# Nanobody mutants against an HPt domain-containing protein

The target was an HPt domain-containing protein from Saccharobesus litoralis.

Target sequence: MAGDDLFYVKLRALQDSEKHATVNIDAISEFTGNLSKNELNDLLDQYLQSWRAKHQDMQAAVSNEDFKLLKRLSHSLKSSAVCLGAKKVELLALLLERLCDKKNIPVKKVNVATLALLEQLAMVTQKIQQAIQNEH

Starting nanobody, numbered sequentially along the chain: QVQLQESGGGLVQPGGSLRLSCIASGRTSSIVITGWFRQVPGKERTFVSGIDADGTFTYYVNSVKGRFTISRDRAKNTVYLQMNSLKPEDTAVYYCAAKSYDSPGPYWGQGTQVTVSS

Modelled complex:
């Protein structure tokens, strides 16, 4: 298998992995402990607002070939994904960060990895929004 | 692999202010959240405020919202807790903690005493 083909196979496998949670809201509680439901919902709303803004900024960054910005946004997403137990977002953000750190930026791989990350962000954002709305 | 040291505690009158500092050393690049906790003798340690590694997310328990502000200085590997409008019920030992992705549990400092009394 050629090197580029192996990259796309591994990316597909990461996206389809059953080992990695889409989101685990309990990961936040492991650190914080005693948040009330309203306090947790305030925190989740901060994540929603930030991740929606980053989604827009990443779309613009990839369109403008602003790989320095894309690297910074990926690094920030990686950290916040750890907090939410969003393992797929964490791993996709790490991948994209590494691609944007290369001497010769592989633009086609960056574009595909960015799309995969943005799709995963939309899925997690929707699950968080549903969790806030389904208080019962 | 990460060491945390708190400072800035002391005795203050109700309505007064204090600024706590938490200096991190060691493998600080692995930190994803730094938080402040407090403990009154005989009670469980409870979360107060937290900040993520990039400073994008800050949050507070309801009892301190509007009075406490968490911030960070990346160059100094330091997280601050500005405590304003202090009340006697804020009296506690304050601990800094950091969650790192290279360890299953958080790292803890040794604590700094805050006493709010007339």
């Amino acid at each position: 298998m050629a090197g580029d083909d192996l990259f796309y196979v591994k990316l597909r496998a990461l996206q389809d992995s059953e080992k990695h949670a889409t989101v685990n809201i309990d990961a936040i509680s492991e650190f914080t402990g005693n948040l009330s439901k309203n306090e947790l919902n305030d925190l989740l709303d901060q994540y929603l607002q930030s991740w929606r803004a980053k989604h827009q900024d990443m779309q613009a960054a990839v369109s403008n070939e602003d790989f320095k910005l894309l690297k910074r946004l990926s690094h920030s997403l990686k950290s916040s994904a750890v907090c939410l137990g969003a393992k797929k977002v964490e791993l996709l953000a790490l991948l994209l960060e590494r691609l944007c750190d290369k001497k010769n930026i592989p633009v086609k791989k960056v574009n595909v990895a960015t799309l995969a990350l943005l799709e995963q962000l939309a899925m997690v954002t929707q699950k968080i929004q549903q969790a806030i709305q389904n208080e019962h | 692999q990460v060491q945390l040291q708190e400072s800035g505690g002391g005795l203050v009158q109700p309505g007064g202010s204090l600024r706590l500092s938490c200096i991190a050393s060691g493998r600080t690049s692995s930190i994803v959240i730094t938080g402040w906790f407090r403990q009154v003798p005989g009670k469980e340690r409870t979360f107060v405020s937290g900040i993520d590694a990039d400073g994008t997310f800050t949050y507070y328990v309801n009892s301190v919202k509007g009075r406490f502000t968490i911030s960070r200085d990346r160059a100094k590997n330091t997280v601050y807790l500005q405590m304003n409008s202090l009340k006697p019920e804020d009296t506690a030992v304050y601990y800094c903690a950091a969650k790192s992705y290279d360890s299953p549990g958080p790292y803890w400092g040794q604590g700094t005493q805050v006493t709010v009394s007339s």

All structures and binding outcomes here were computed, and none was checked by experiment.

## Mutant 1: D52E

Binder D52, in CDR2, had no stable contact with the target. On this prediction, D52E would make binding stronger than in the starting design.

E52 hydrogen-bonded to target Y47 and S80 and packed against both, while binder T58 lost its backbone hydrogen bond to target Q46. The extra methylene probably brought the carboxylate within reach of the two hydroxyls. This mutant became the running best.

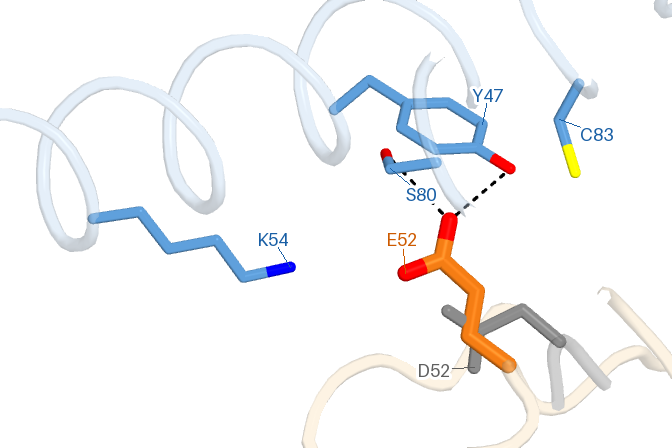
D52E, with the old side chain in gray, the new one in orange, and target Y47, K54, S80 and C83 in blue. The close-ups each come from a single predicted structure, whose polar contacts are dashed; only those that persist from model to model count as bonds in the text.

## Mutant 2: I33V+D54E

Binder I33, in CDR1, lay against target F31 and C83, and D54, in CDR2, hydrogen-bonded to target S76. The I33V+D54E mutant was predicted to bind less tightly than the running best.

V33 kept both partners, and E54 hydrogen-bonded to target H75 while resting against H75 and S76. Binder E52 lost its bond to target Y47, which may have outweighed the new contacts, though neither mutation could be blamed individually. The pair was set aside.

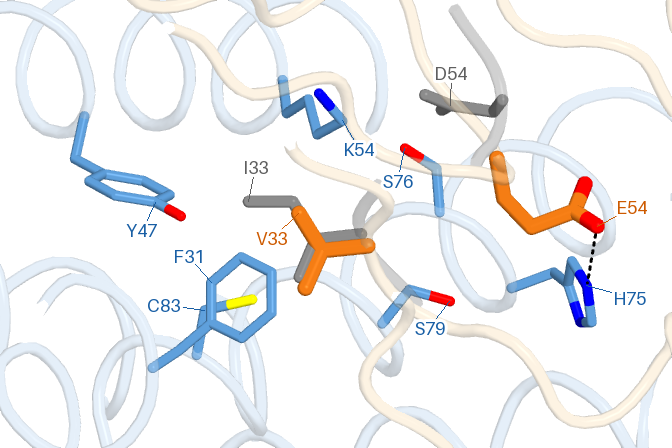
I33V+D54E near target F31, H75, S76 and C83.

## Mutant 3: F57Q

The ring of binder F57, in CDR2, contacted target L43, Q46 and Y47. When F57Q was introduced into the running best, predicted binding was greatly weakened.

Q57 touched and hydrogen-bonded to target S50 but left the ring's former partners, and binder E52 lost its bond to target Y47. A polar contact apparently could not replace hydrophobic packing along this helix. F57 stayed.

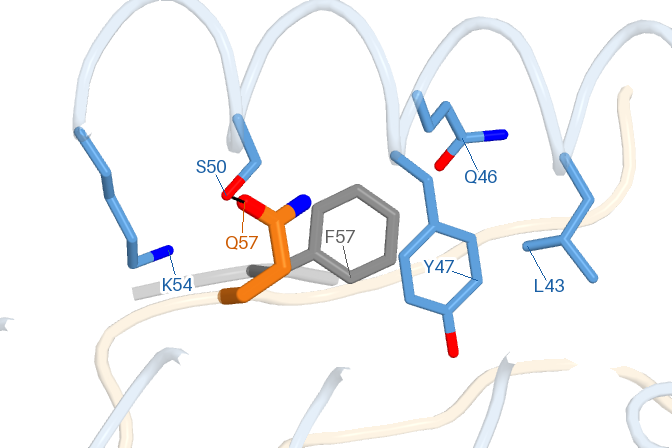
F57Q beside target L43, Q46, Y47 and S50.

## Mutant 4: V32T+Y59N

Binder V32, in CDR1, touched target S79 and V82, while Y59, in CDR2, lay on target L43 and Q46. Binding after V32T+Y59N, as modelled: sharply reduced.

T32 retained only S79, and N59 only L43. Binder E52 lost its bond to target Y47 and V61 its contact with target E39, although D54 gained packing against target S76. Both mutations gave up nonpolar surface, a plausible cost that could not be divided between them. Neither was kept.

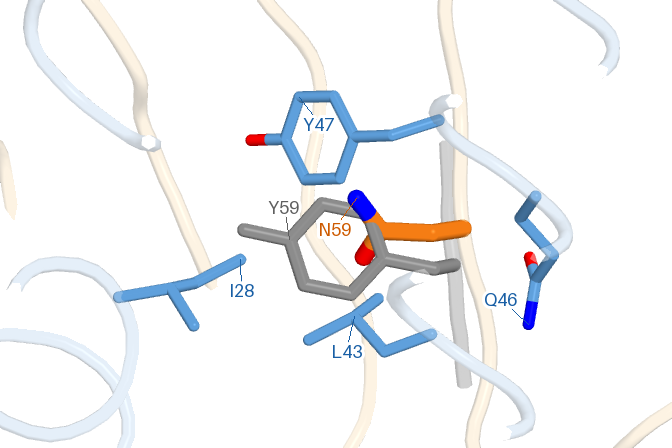
Y59N with target I28, L43, Q46 and Y47.

## Mutant 5: E52N+K99L

Binder E52 hydrogen-bonded to target Y47 and S80, and K99, in CDR3, rested against target F31 and V82. Computed binding after E52N+K99L was much weaker.

The nanobody could not be placed reliably on the target, so there were no new contacts to interpret. The shorter, neutral asparagine may have missed the hydroxyls that glutamate reached, but K99L could also have been responsible. Both were dropped.

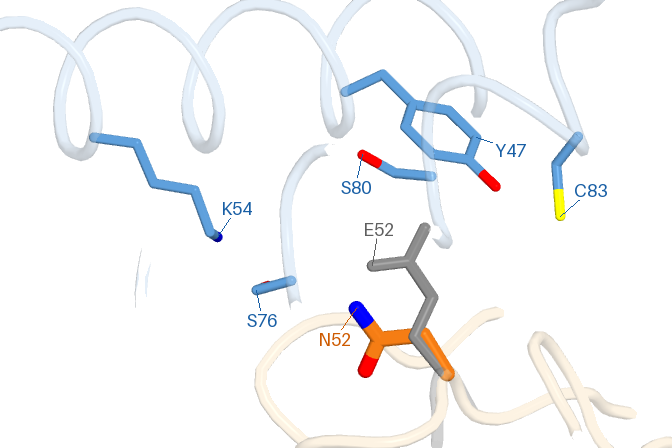
E52N with target Y47, S76, S80 and C83.

## Mutant 6: T56L+F57K

In the binder's CDR2, T56 grazed target K54 and S76, and F57 covered target L43, Q46 and Y47. On this prediction, T56L+F57K would make binding far weaker.

L56 found no lasting partner, K57 touched only target S50, and binder E52 lost its hold on target S80. The resemblance to F57Q suggested that a polar side chain suited position 57 poorly, although T56L was not tested alone. The running best stood.

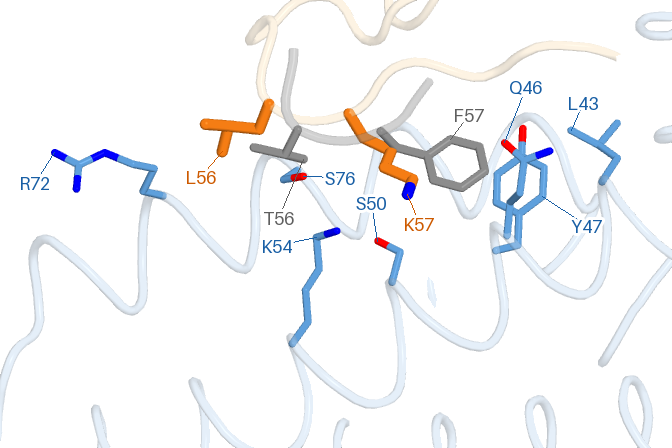
T56L+F57K near target L43, Q46, Y47, S50, K54 and S76.

## Mutant 7: G35S+Y59E

Binder G35, in CDR1, made only glancing contact with target F31, while Y59 packed against target L43 and Q46. The G35S+Y59E mutant was expected to bind much less tightly than the running best.

No dependable binding geometry emerged. Replacing an aromatic ring with a carboxylate near the helix bearing target E39 and D42 might have removed packing and added repulsion, but the serine's share was unknown. Neither mutation went forward.

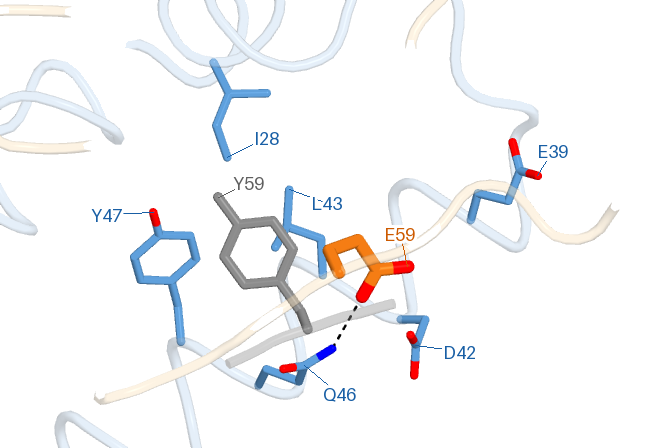
Y59E with target E39, D42, L43, Q46 and Y47.

## Mutant 8: T56E+Y59D

Binder T56 lightly brushed target K54 and S76, and Y59 leaned on target L43 and Q46. When T56E+Y59D was introduced into the running best, modelled binding was severely weakened.

The complex was again too uncertain for contacts to be read. Every mutant that replaced Y59 with a smaller polar residue had fared badly, hinting that the ring mattered, though each carried a second mutation. This pair was discarded.

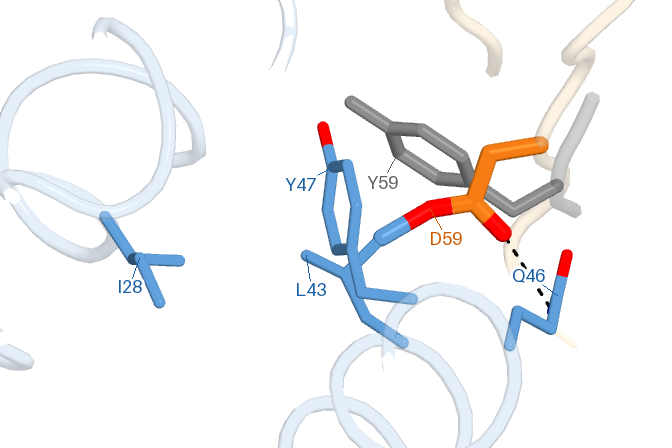
Y59D with target I28, L43, Q46 and Y47.

## Mutant 9: I33L+K99W

Binder I33 touched target F31 and C83, and K99 touched target F31 and V82. Predicted binding after I33L+K99W: greatly reduced.

L33 kept both partners, whereas W99 kept only F31. In the binder framework, E44 and T46 now met target N34, and F47 met target L43. Meanwhile, binder E52 lost its bond to target Y47 and its packing on S80, and binder F57 left target L43. Such scattered changes suggested that the nanobody had shifted, perhaps to accommodate the bulky indole. Neither mutation was retained.

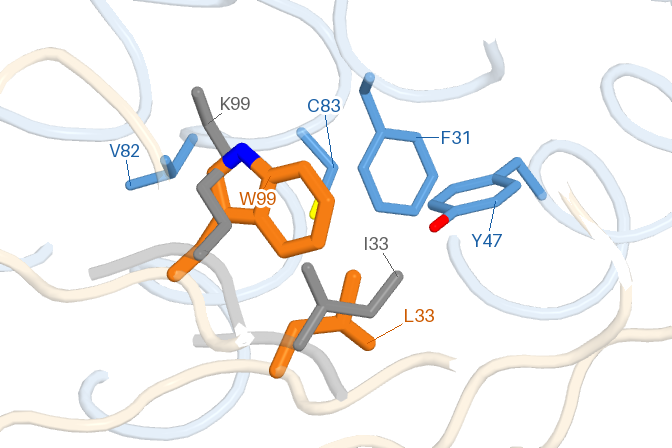
I33L+K99W near target F31, Y47, V82 and C83.

## Mutant 10: F57W+Y101L

Binder F57 sat against target L43, Q46 and Y47, and Y101, in CDR3, against target V82. Binding after F57W+Y101L was predicted to be weaker.

W57 contacted target Y47, S50, W51 and S80 and hydrogen-bonded to S50, but left L43 and Q46. L101 still touched target V82, although binder V32 no longer did. The larger ring's new contacts apparently did not offset what the pair gave up. The running best still carried only D52E.

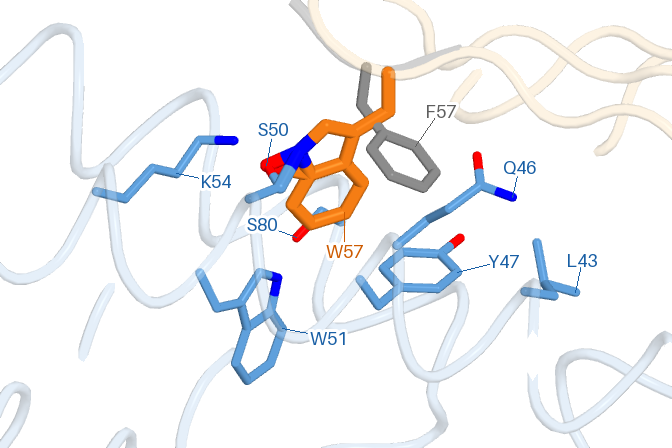
F57W among target L43, Q46, Y47, S50, W51 and S80.

## Mutant 11: I33T+G35S

Binder I33 contacted target F31 and C83, while G35 only skimmed F31. On this prediction, I33T+G35S would make binding much weaker.

T33 kept C83 but lost F31, which S35 still scarcely reached. Binder A97 and P106, in CDR3, also came away from F31, while T56 gained a hydrogen bond to target S76. The added hydroxyls probably disturbed the nonpolar cluster around the target's ring. Both mutations were dropped.

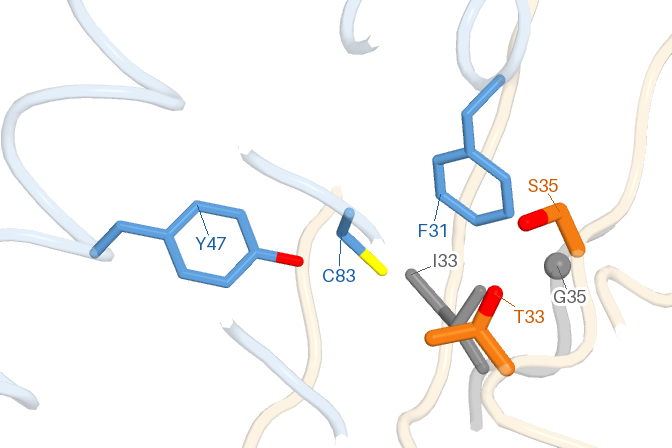
I33T+G35S beside target F31, Y47 and C83.

## Mutant 12: I33V+F57I

Binder I33 rested on target F31 and C83, and F57 on target L43, Q46 and Y47. The I33V+F57I mutant was computed to bind more tightly than the running best.

V33 kept both partners, and I57 packed against target Q46, Y47 and S50. Binder V32 and E52 gained contact with target C83 and D54 formed a salt bridge with target K54, while binder F37 left target T32. Smaller side chains that remained hydrophobic may have let the loops settle closer, though neither mutation was isolated. Both joined D52E in the running best.

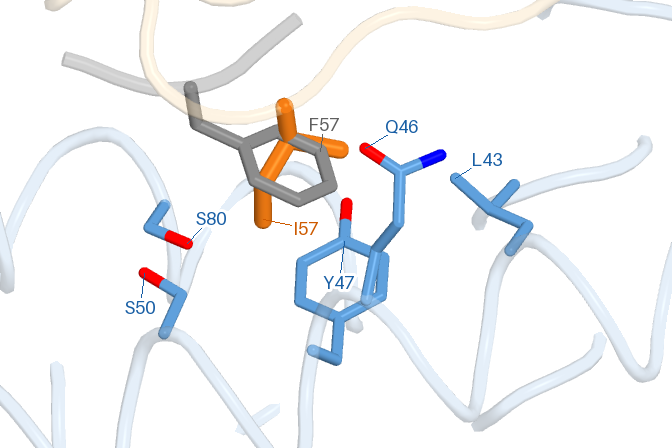
F57I with target L43, Q46, Y47, S50 and S80.

## Mutant 13: T56V+I57F

Binder T56 had marginal contact with target Q46, S50 and K54, and I57 lay against target Q46, Y47 and S50. When T56V+I57F was introduced into the running best, predicted binding was weakened.

V56 made no persistent contact. F57 added target L43 and binder F37 regained target T32, but V32 left target C83. Binder D54 lost its salt bridge to target K54, and T58 lost the backbone bond to target Q46 that had reappeared in the running best. This partial reversal of mutant 12 was consistent with isoleucine fitting better, although T56V may have contributed. Neither was kept.

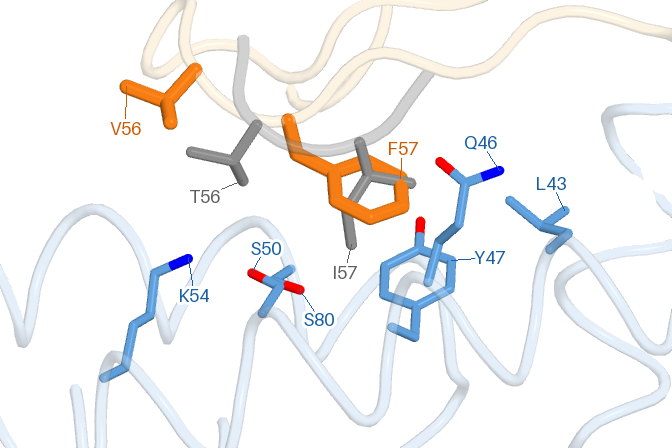
T56V+I57F near target L43, Q46, Y47, S50 and K54.

## Mutant 14: V32G+T58Y

Binder V32 packed against target S79, V82 and C83, and T58, in CDR2, made a backbone hydrogen bond to target Q46. Binding after V32G+T58Y, as computed: reduced.

Y58 preserved the backbone bond, but G32 only grazed S79 and C83. Loss of the valine's packing was the likelier cause, though the pair did not prove it. The running best was unchanged.

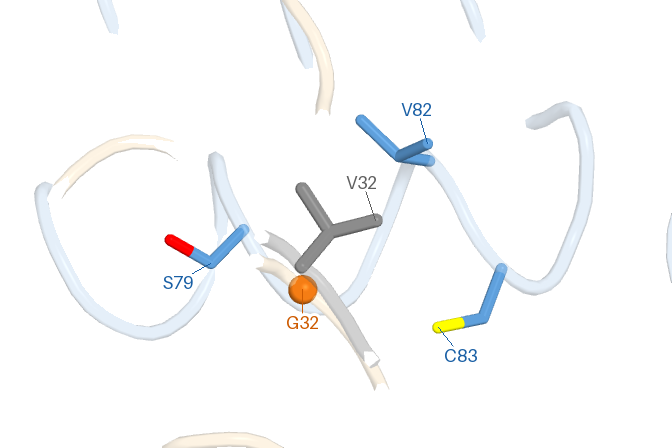
V32G facing target S79, V82 and C83.

## Mutant 15: G35W

Binder G35 lay just within reach of target F31. Modelled binding after G35W was far weaker.

W35 packed against F31 and binder K99 gained target V82. However, binder V33 lost target F31, V32 lost target C83, and V61 lost target E39. The indole probably crowded the site and displaced its neighbours' contacts. G35 stayed.

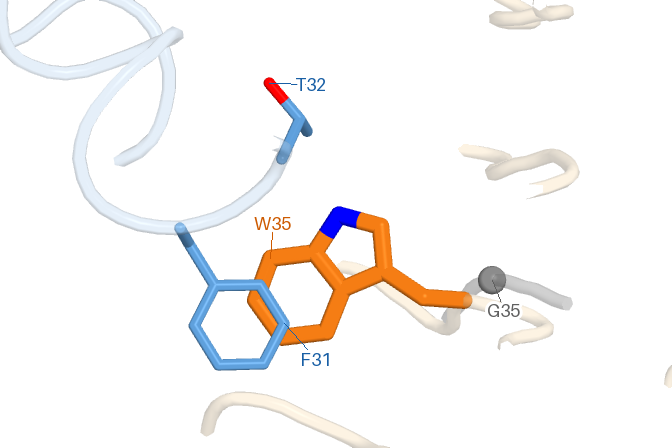
G35W beside target F31 and T32.

## Mutant 16: D54E+G55D

Binder D54 formed a salt bridge with target K54 and both touched and hydrogen-bonded to target S76. Its CDR2 neighbour G55 had no consistent contact. On this prediction, D54E+G55D would make binding stronger.

E54 hydrogen-bonded to target H75, made a backbone bond to S76, and packed against H75, S76 and S79. D55 took over the salt bridge with target K54 and hydrogen-bonded to S50. D54E had also reached H75 in mutant 2 without a net gain, so the benefit may have come from D55 or from the acids working together on this background. Both were carried forward.

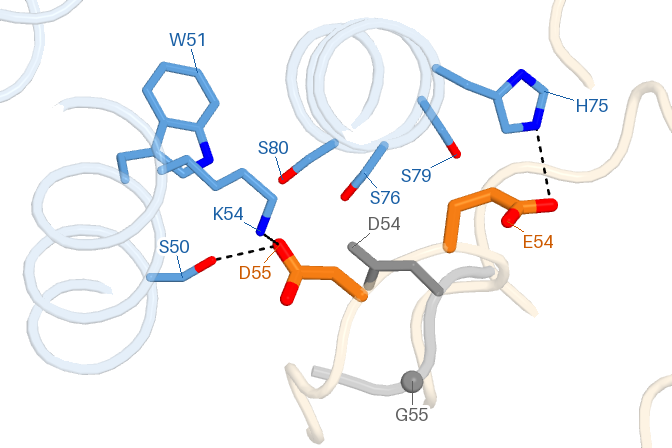
D54E+G55D with target S50, K54, H75, S76 and S79.

## D52E+I33V+F57I+D54E+G55D

The overall best design combined these five mutations. Its interface was modelled with confidence, and its predicted binding was far stronger than that of the starting nanobody.

Final sequence: QVQLQESGGGLVQPGGSLRLSCIASGRTSSIVVTGWFRQVPGKERTFVSGIEAEDTITYYVNSVKGRFTISRDRAKNTVYLQMNSLKPEDTAVYYCAAKSYDSPGPYWGQGTQVTVSS

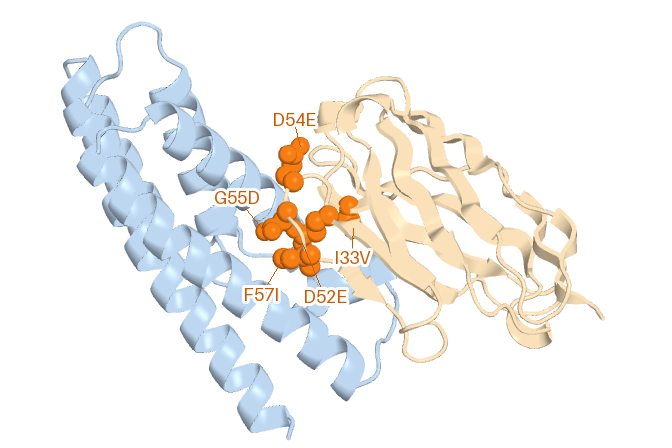
The whole final complex, with the target in pale blue, the binder in pale orange, and side chains that differ from the start as orange spheres.

## What the target wanted from a binder

The predictions favored acidic CDR2 side chains long enough to reach polar partners on the target's helices: binder E52 for target Y47 and S80, and the E54 and D55 pair for target H75, S76, S50 and K54.

They also favored compact hydrophobic packing, with binder V32 and V33 over target F31, V82 and C83, and I57 against target Q46 and Y47. Aromatic Y59 was best left against target L43, and binder F37, A97, K99 and P106 completed the cluster around target F31. At the edge, framework V61, N62 and K65 held target E39 and D42, though no alternatives were tried there.

The predictions disfavored polar residues at binder position 57 and bulk at 35. On the less direct evidence of paired mutations, they also disfavored small polar or acidic residues at 59, threonine or glycine at 32, hydroxyls at 33 and 35, and replacing K99. A new contact tended not to help when it cost the packing around target F31 or the hydrogen bonds of binder E52.